The target was a DUF4376 domain-containing protein from Ralstonia. Its binding site was a largely helical surface, with a hydrophobic patch bordered by polar and charged side chains.

Target sequence: MEYQLGSNDTVVRLDDNAIIPADPDNADYREYLAWVEAGNTAMPRSSQTSADAKSAQVTIVETAYRAAAQQPVSYMQTMFQADVASQAGVAKALVAGAPLPPDFFWLDAANRRVPMTFVQLQGLAGAMLAQRQAAFAKKTTLKERIRNAEADEDVQAVTWD

Starting minibinder, 64 residues: SLTLEQLKAIYNFAKWILRGLISPGDDEDSEEVGGMTKAQRKELRDIMAEAERKMDKAIEEENQ

Predicted structure:
């Protein structure tokens, strides 16, 4: 686990670019402090691009990530909703286990009934996960580019599209 | 019945939804965090707990 010093006494966790407040009651901050106690040193704070410009651009990227991670997914030659409620519904059906009810189906994005086996439901969850992982990786890359940018023009050039 | 590998996959699927949307500085007592209501976050955590309970049972039966 690697860390970098952030603005306003925050610490950035580099694995996922989380911004950790310097709060001794925060579990992530305590984990950082334990890492320092073990003899490690955080990377120095980024150079002189405006923290406000970077913060605003991170918000734009995170908003785009949430939308991208919840777009409908293609599976079994149709589109299925993949908003958080739909993802939770799939996980709930899977954790209940096999066998599924005899007439089990999932609604596609046009509200048509798609008959579905347990293995097919696992495949739908897989499609949702793949989209979410791709969006998360893109978010992480864009946030790194924002963090490392040296000029406000370069910060604002980091876009989801 | 679900295998241990399947249960781990379900657990991680639900955990991944939460991790992707909740930030370390967020107030978990707020009604909305990361575009999710309290009820939605609770549902995901309940799914994780159910998967974990079934994993514990499967391990216990294996270790008779």
């Amino acid at each position: 686990m690697e860390y970098q010093l952030g603005s306003n006494d925050t610490v950035v966790r580099l694995d996922d670019n989380a911004i950790i407040p310097a709060d001794p009651d925060n579990a992530d901050y305590r984990e950082y402090l334990a890492w320092v106690e073990a003899g490690n040193t955080a990377m120095p704070r980024s150079s002189q691009t405006s923290a406000d410009a970077k913060s605003a651009q991170v918000t734009i990227v995170e908003t785009a990530y949430r939308a991208a991670a919840q777009q409908p997914v293609s599976y079994m030659q149709t589109m299925f909703q993949a908003d958080v409620a739909s993802q939770a519904g799939v996980a709930k059906a899977l954790v209940a286990g096999a066998p599924l009810p005899p007439d089990f189906f999932w609604l596609d994005a046009a509200n048509r009934r798609v008959p579905m086996t347990f293995v097919q439901l696992q495949g739908l969850a897989g499609a949702m996960l793949a989209q979410r992982q791709a969006a998360f990786a893109k978010k992480t890359t864009l946030k790194e580019r924002i963090r490392n940018a040296e000029a406000d023009e370069d910060v604002q050039a980091v876009t989801w599209d | 019945s679900l295998t241990l590998e399947q249960l781990k996959a379900i657990y991680n699927f639900a955990k991944w939804i939460l991790r992707g949307l909740i930030s370390p500085g967020d107030d978990e007592d707020s009604e909305e965090v990361g575009g999710m209501t309290k009820a939605q976050r609770k549902e995901l955590r309940d799914i994780m707990a159910e998967a974990e309970r079934k994993m514990d049972k499967a391990i216990e039966e294996e270790n008779q």

Initially, the binder's first helix laid Ile10, Phe13, Trp16 and Ile17 against target residues 84–95 and 125–136, while its second helix ran along target Ala88 to Ala96. Every structure and binding outcome here was computed, not measured. Each design was made from, and compared with, the best one so far, called the reference.

## Design 1: position 20

Mutating glycine 20 to proline, at the end of the first helix, had a positive predicted effect and gave a new reference. Both residues only grazed target Tyr65. Binder Arg19 gained packing against target Phe136, while contacts with target Arg66 and Lys92 weakened. Proline may have helped by restricting the backbone.

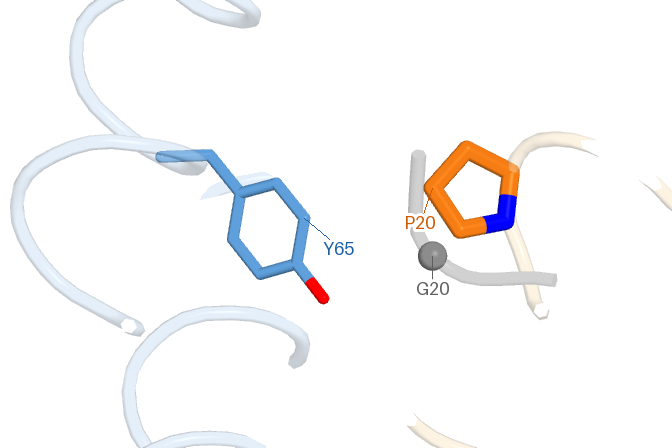
Glycine 20 to proline beside target Tyr65, with the old residue gray, the new one orange and the target blue. Dashes in these pictures mark polar contacts in a single prediction; the text goes by what most predictions agree on, which may be fewer bonds.

## Design 2: positions 13, 43 and 50

Phenylalanine 13 to isoleucine, glutamate 43 to aspartate and glutamate 50 to proline made a far poorer predicted binder, with no reliable placement. The reference's Phe13 had packed among target Gln87, Ala91, Ala125, Met128 and Leu129. Losing that ring and putting proline in the second helix were both plausible causes.

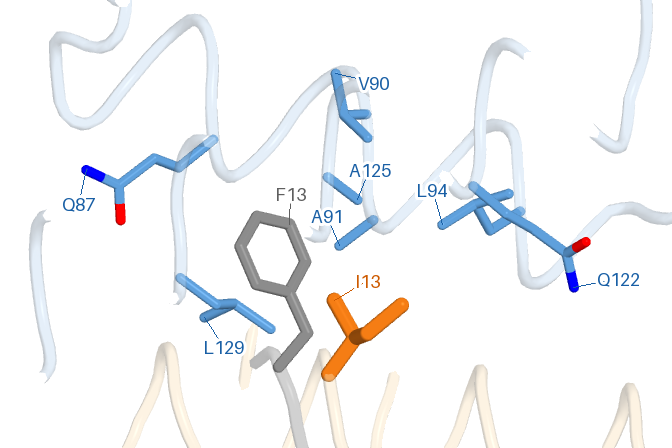
Phenylalanine 13 to isoleucine among target Gln87, Ala91, Ala125 and Leu129.

## Design 3: position 34

Glycine 34 to asparagine left predicted binding about the same, and the reference stayed. Either loop residue merely brushed target Arg66, so the added amide apparently found little to do.

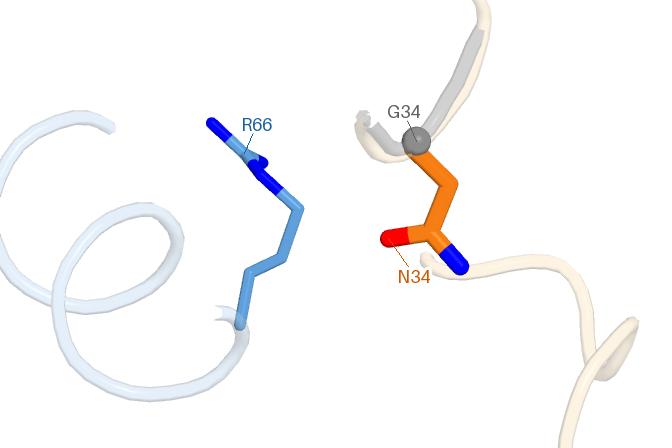
Glycine 34 to asparagine near target Arg66.

## Design 4: positions 13 and 51

With phenylalanine 13 to tyrosine and alanine 51 to glutamate, the design was far less likely to bind, by the model. No dependable pose emerged. Tyrosine may have buried a hydroxyl in a mostly nonpolar pocket, or glutamate on the second helix may have put charge against target Val95.

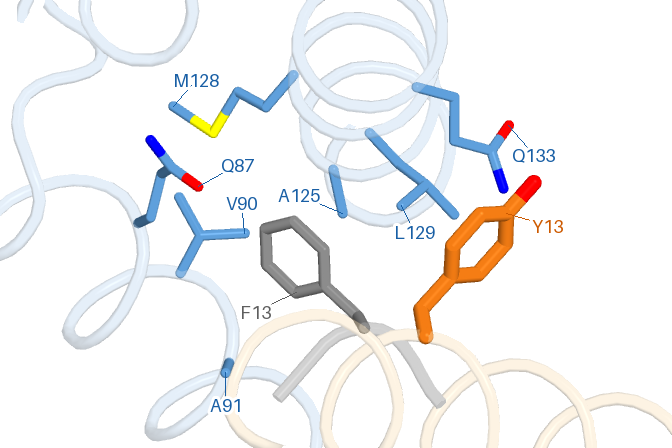
Phenylalanine 13 to tyrosine, laid onto the reference pose, with target Ala91, Ala125, Met128 and Leu129.

## Design 5: position 6

The predicted effect of glutamine 6 to phenylalanine, in the first helix, was strongly negative. Glutamine had skimmed target Phe118 and Gln122, whereas the ring packed against both and Leu94. However, binder Leu2 and Ile47 lost their packing on target Val95, suggesting that the bulk displaced more useful contacts.

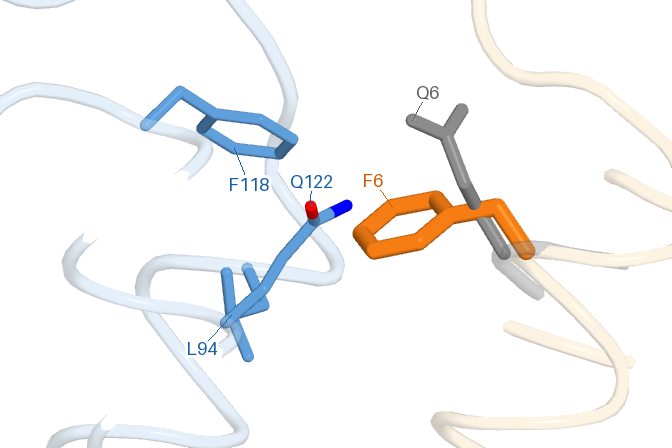
Glutamine 6 to phenylalanine with target Leu94, Phe118 and Gln122.

## Design 6: position 21

Leucine 21 to asparagine had a roughly neutral predicted effect and was not adopted. The loop leucine had no consistent partner in the reference. Asparagine settled against target Glu62, apparently adding little.

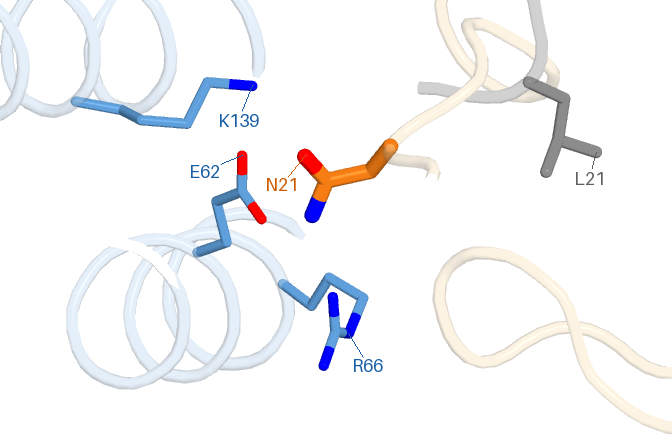
Leucine 21 to asparagine, with the old binder laid onto the new pose, near target Glu62, Arg66 and Lys139.

## Design 7: positions 10, 17 and 34

Isoleucine 10 to alanine, isoleucine 17 to histidine and glycine 34 to proline gave a much poorer predicted binder that could not be placed confidently. Binder Ile10 had covered target Leu94 and Val95, and binder Ile17 target Val84 and Gln87. Shrinking one and making the other polar probably weakened packing, though the stiffened loop could also have contributed.

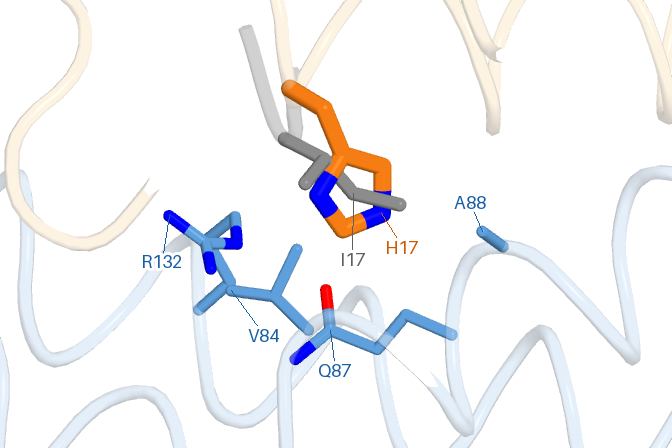
Isoleucine 17 to histidine with target Val84, Gln87, Ala88 and Arg132.

## Design 8: positions 17, 20 and 23

Isoleucine 17 to valine, proline 20 to serine and serine 23 to glutamate produced a better predicted binder, which became the reference. Valine kept the packing on target Val84 and Gln87 and added Arg132. Binder Ser20 hydrogen-bonded to target Tyr65 through both backbone and side chain, and lay against target Phe136.

In the loop, where serine had lacked a steady partner, Glu23 formed salt bridges with target Lys139 and Lys143, plausibly offsetting repulsion from nearby target Glu62. Binder Leu21 also gained packing, while Arg19 and Ile47 lost some. The polar pairings seemed well matched, but no single mutation could be credited.

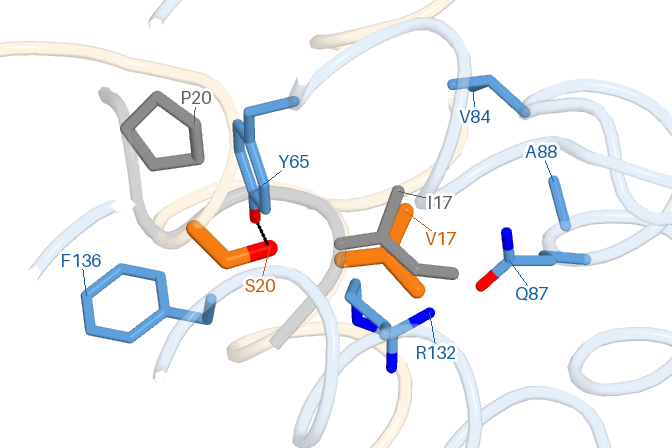
Isoleucine 17 to valine and proline 20 to serine with target Tyr65, Val84, Gln87, Arg132 and Phe136.

## Design 9: positions 20, 50 and 51

Together, serine 20 to alanine, glutamate 50 to histidine and alanine 51 to tryptophan had a strongly negative predicted effect. The pose became uncertain. Alanine lacked the hydroxyl that had bonded to target Tyr65, and the two rings may have crowded target Val95.

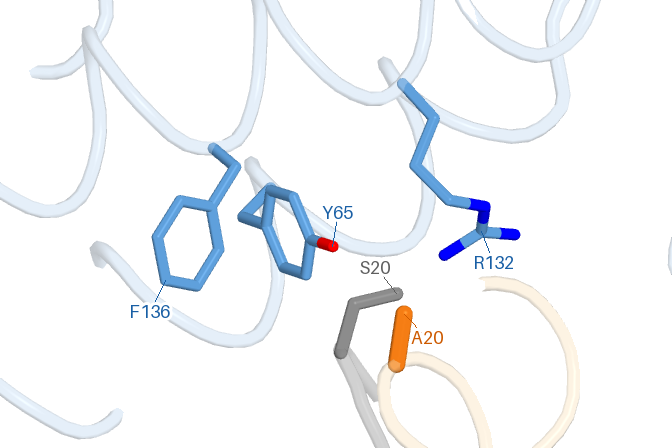
Serine 20 to alanine with target Tyr65, Arg132 and Phe136.

## Design 10: positions 40, 44 and 54

Glutamine 40 to histidine, leucine 44 to phenylalanine and lysine 54 to methionine, all in the second helix, made binding less likely, by the model. Histidine packed against target Val84, and phenylalanine spread from target Ala88 to Val84 and Gln87. Methionine, however, gave up lysine's hydrogen bonds to the target backbone at Val95 and Ala96, and binder Val17 and Ile47 lost some packing. The losses apparently outweighed the gains.

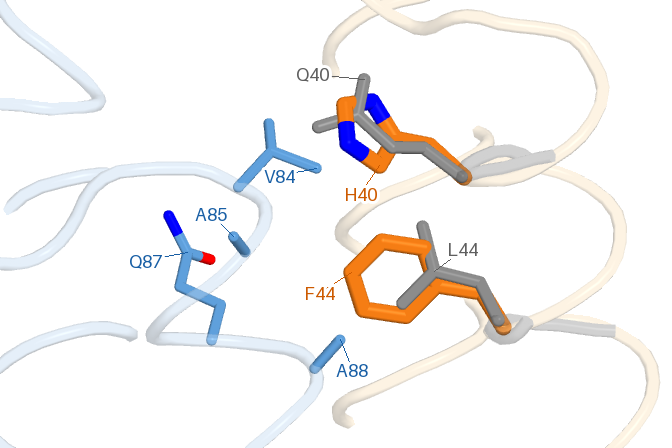
Leucine 44 to phenylalanine and glutamine 40 to histidine with target Val84, Ala85, Gln87 and Ala88.

## Design 11: positions 7, 10 and 13

Leucine 7 to aspartate, isoleucine 10 to phenylalanine and phenylalanine 13 to histidine yielded a far poorer predicted binder without a trustworthy pose. These first-helix positions had faced largely nonpolar surface, including target Leu94, Val95 and Leu129. Added charge, bulk or polarity could each have spoiled the fit.

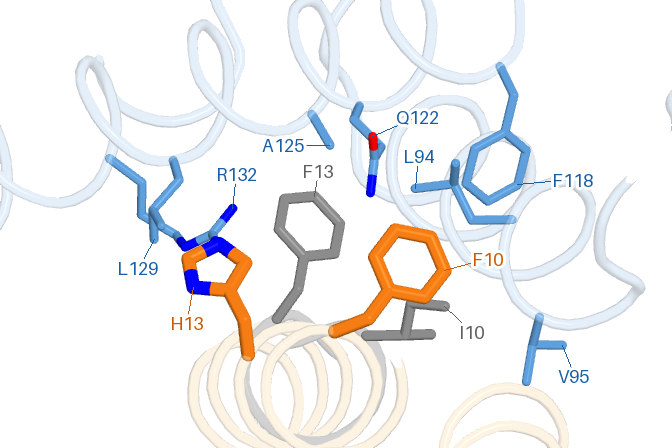
Phenylalanine 13 to histidine and isoleucine 10 to phenylalanine, laid onto the reference pose, with target Leu94, Val95, Ala125 and Leu129.

## Design 12: positions 21 and 40

With leucine 21 to asparagine and glutamine 40 to isoleucine, the design was more likely to bind, by the model, and became the reference. Leucine had rested on target Tyr65 and Arg66. Asparagine kept the latter contact and hydrogen-bonded to target Arg132, as binder Ser20 now did too, although its backbone bond to target Tyr65 was lost.

Isoleucine gave target Val84 a hydrophobic partner where glutamine had hardly touched it. Binder Phe13 also reached target Val90, and binder Glu43 regained a salt bridge with target Lys92. Asparagine alone had been neutral in design 6, so the gain may have come from isoleucine, from asparagine's changed neighbours, or both.

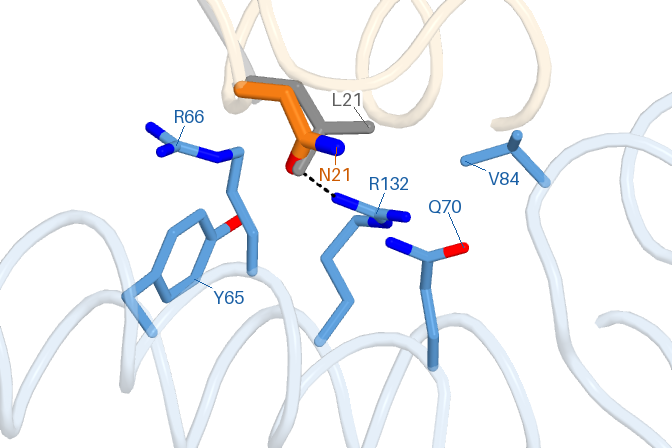
Leucine 21 to asparagine with target Tyr65, Arg66 and Arg132.

## Design 13: positions 2 and 54

For leucine 2 to phenylalanine with lysine 54 to glutamate, the predicted effect was strongly negative. In the N-terminal loop, phenylalanine kept leucine's contacts with target Val95, Gly97 and Phe118. Glutamate could not donate lysine's hydrogen bonds to the target backbone and found no stable partner, making it the likelier cause, though it was not tested alone.

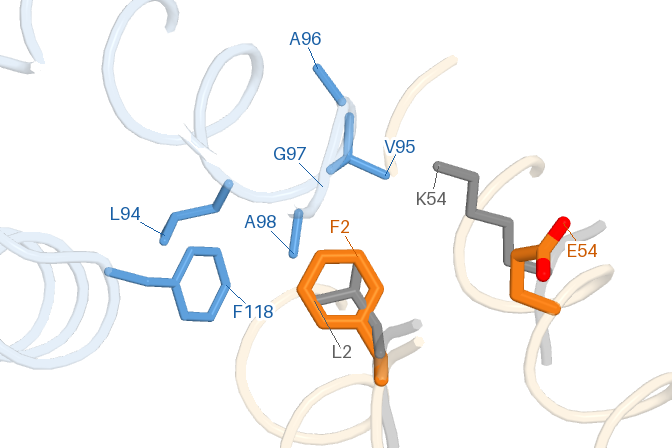
Leucine 2 to phenylalanine and lysine 54 to glutamate with target Val95, Ala96, Gly97 and Phe118.

## Design 14: positions 20 and 44

Serine 20 to aspartate and leucine 44 to methionine made a much poorer predicted binder. Aspartate kept a hydrogen bond to target Tyr65 and formed a salt bridge with target Arg132, while methionine touched target Gln87 as well as Ala88. Yet binder Phe13 lost target Val90 and Ala125, and binder Val17 lost target Gln87. The new contacts may have come at the expense of central packing.

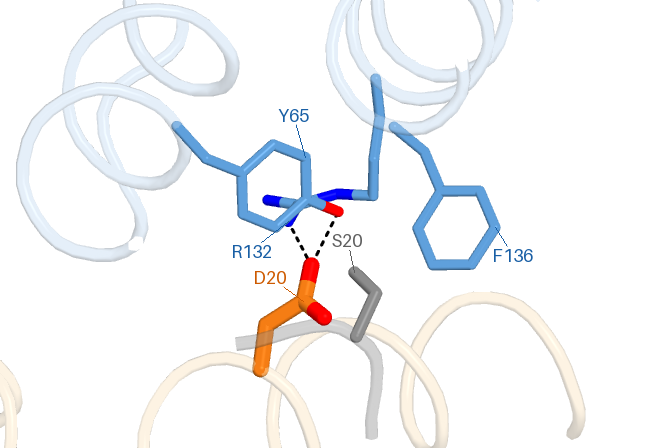
Serine 20 to aspartate with target Tyr65, Arg132 and Phe136.

## Design 15: positions 10, 23 and 47

Isoleucine 10 to tryptophan, glutamate 23 to serine and isoleucine 47 to serine left the design far less likely to bind, by the model, and its pose unresolved. The serines could replace neither the loop's salt bridges nor the second helix's packing on target Ala91, Lys92 and Val95. Tryptophan may also have been too large beside target Leu94.

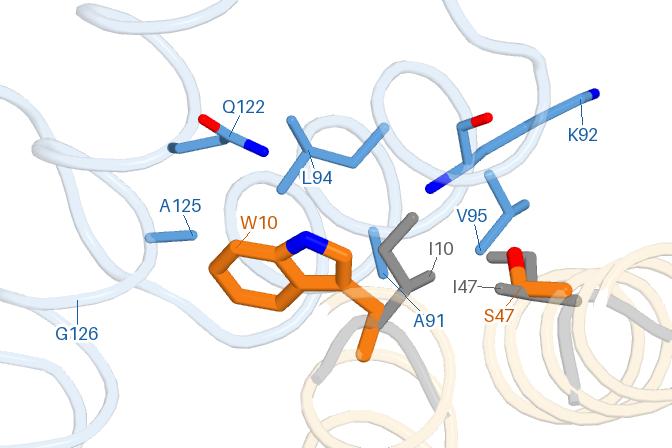
Isoleucine 10 to tryptophan and isoleucine 47 to serine with target Ala91, Lys92, Leu94 and Val95.

## Design 16: positions 6 and 23

Glutamine 6 to asparagine with glutamate 23 to tyrosine had a negative predicted effect. Position 6 kept its faint contacts. Tyrosine packed against target Glu62 and Lys139 and hydrogen-bonded to the latter, but this was probably a weak substitute for the salt bridges to target Lys139 and Lys143.

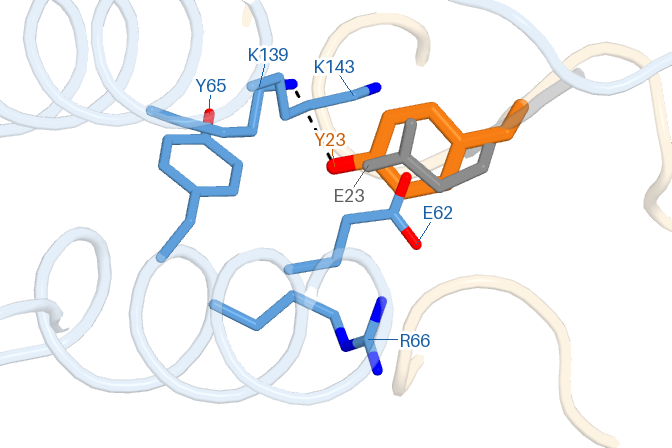
Glutamate 23 to tyrosine, with the old binder laid onto the new pose, near target Glu62, Lys139 and Lys143.

## Design 17: positions 13, 50 and 51

Phenylalanine 13 to tyrosine, glutamate 50 to phenylalanine and alanine 51 to tyrosine resulted in a far poorer predicted binder, with no convincing placement. As in design 4, a hydroxyl in the Phe13 pocket was suspect, but two new rings near target Val95 offered another explanation.

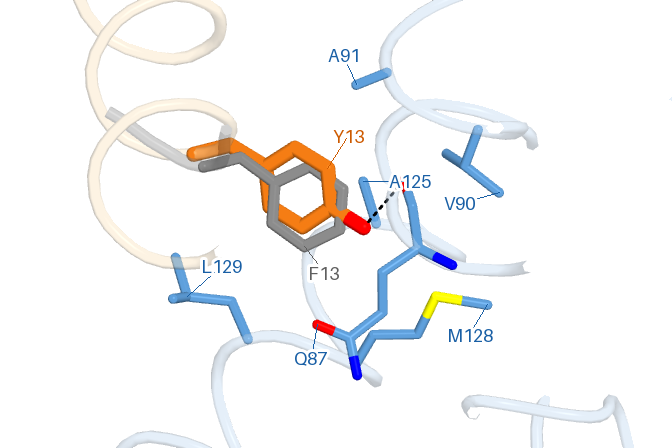
Phenylalanine 13 to tyrosine among target Val90, Ala91, Ala125, Met128 and Leu129.

## Design 18: position 20

Serine 20 to glutamate alone made binding much less likely, by the model. Glutamate stayed against target Phe136 and formed a salt bridge with target Lys139, but lost serine's hydrogen bonds to target Tyr65 and Arg132. Binder Asn21 also lost its bond to that arginine, and binder Phe13 lost target Val90 and Ala125. The longer, charged side chain seemed to disturb both the polar network and the core.

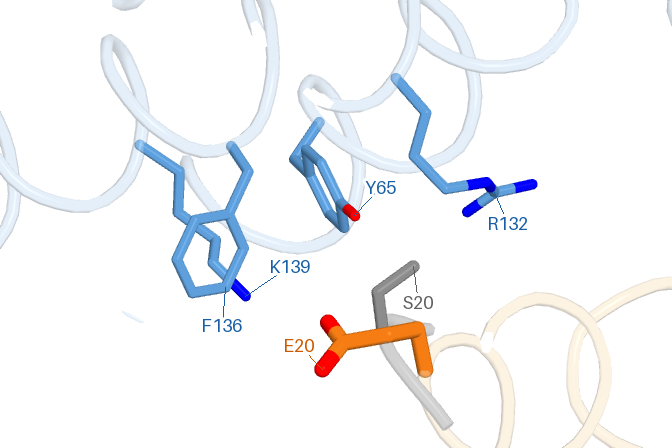
Serine 20 to glutamate with target Tyr65, Arg132, Phe136 and Lys139.

## Final design and what the predictions favored

Design 12 was the best overall, a far better predicted binder than the start, with a confidently modelled interface. It carried isoleucine 17 to valine, glycine 20 to serine, leucine 21 to asparagine, serine 23 to glutamate and glutamine 40 to isoleucine.

Final sequence: SLTLEQLKAIYNFAKWVLRSNIEPGDDEDSEEVGGMTKAIRKELRDIMAEAERKMDKAIEEENQ

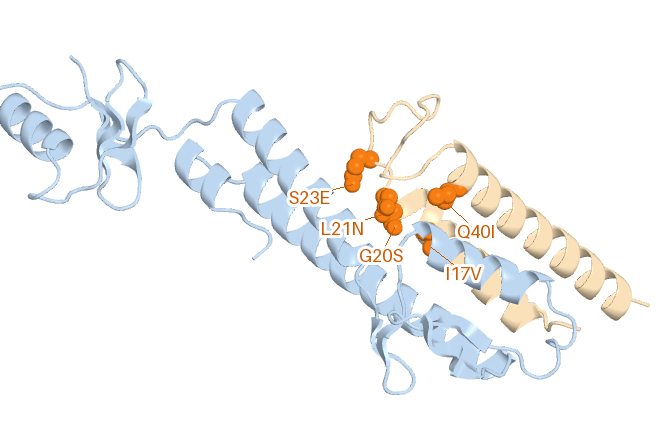
The final complex, with the target pale blue, the binder pale orange and side chains that differ from the start as orange spheres.

The predictions favored a hydrophobic core, with binder Phe13 among target Ala91, Ala125, Met128 and Leu129, flanked by aliphatic side chains at binder positions 10, 17, 40, 44 and 47. Binder Trp16, never varied, covered target Leu129 and Phe136. Every design replacing Phe13 lost its reliable pose, although each carried other mutations too.

Around that core, they favored matched polar groups on the binder: a small hydroxyl at 20 for target Tyr65 and Arg132, an amide at 21 for the same arginine, a carboxylate at 23 for target Lys139 and Lys143, and lysine at 54 for the target backbone at Val95 and Ala96.

Single mutations argued against phenylalanine at binder position 6 and glutamate at 20. Combined mutations argued, less certainly, against aspartate at 20, polar or oversized residues in the core, proline or rings at 50, and larger residues at 51. New contacts were generally not favored when they cost established packing or hydrogen bonds without a well-matched replacement.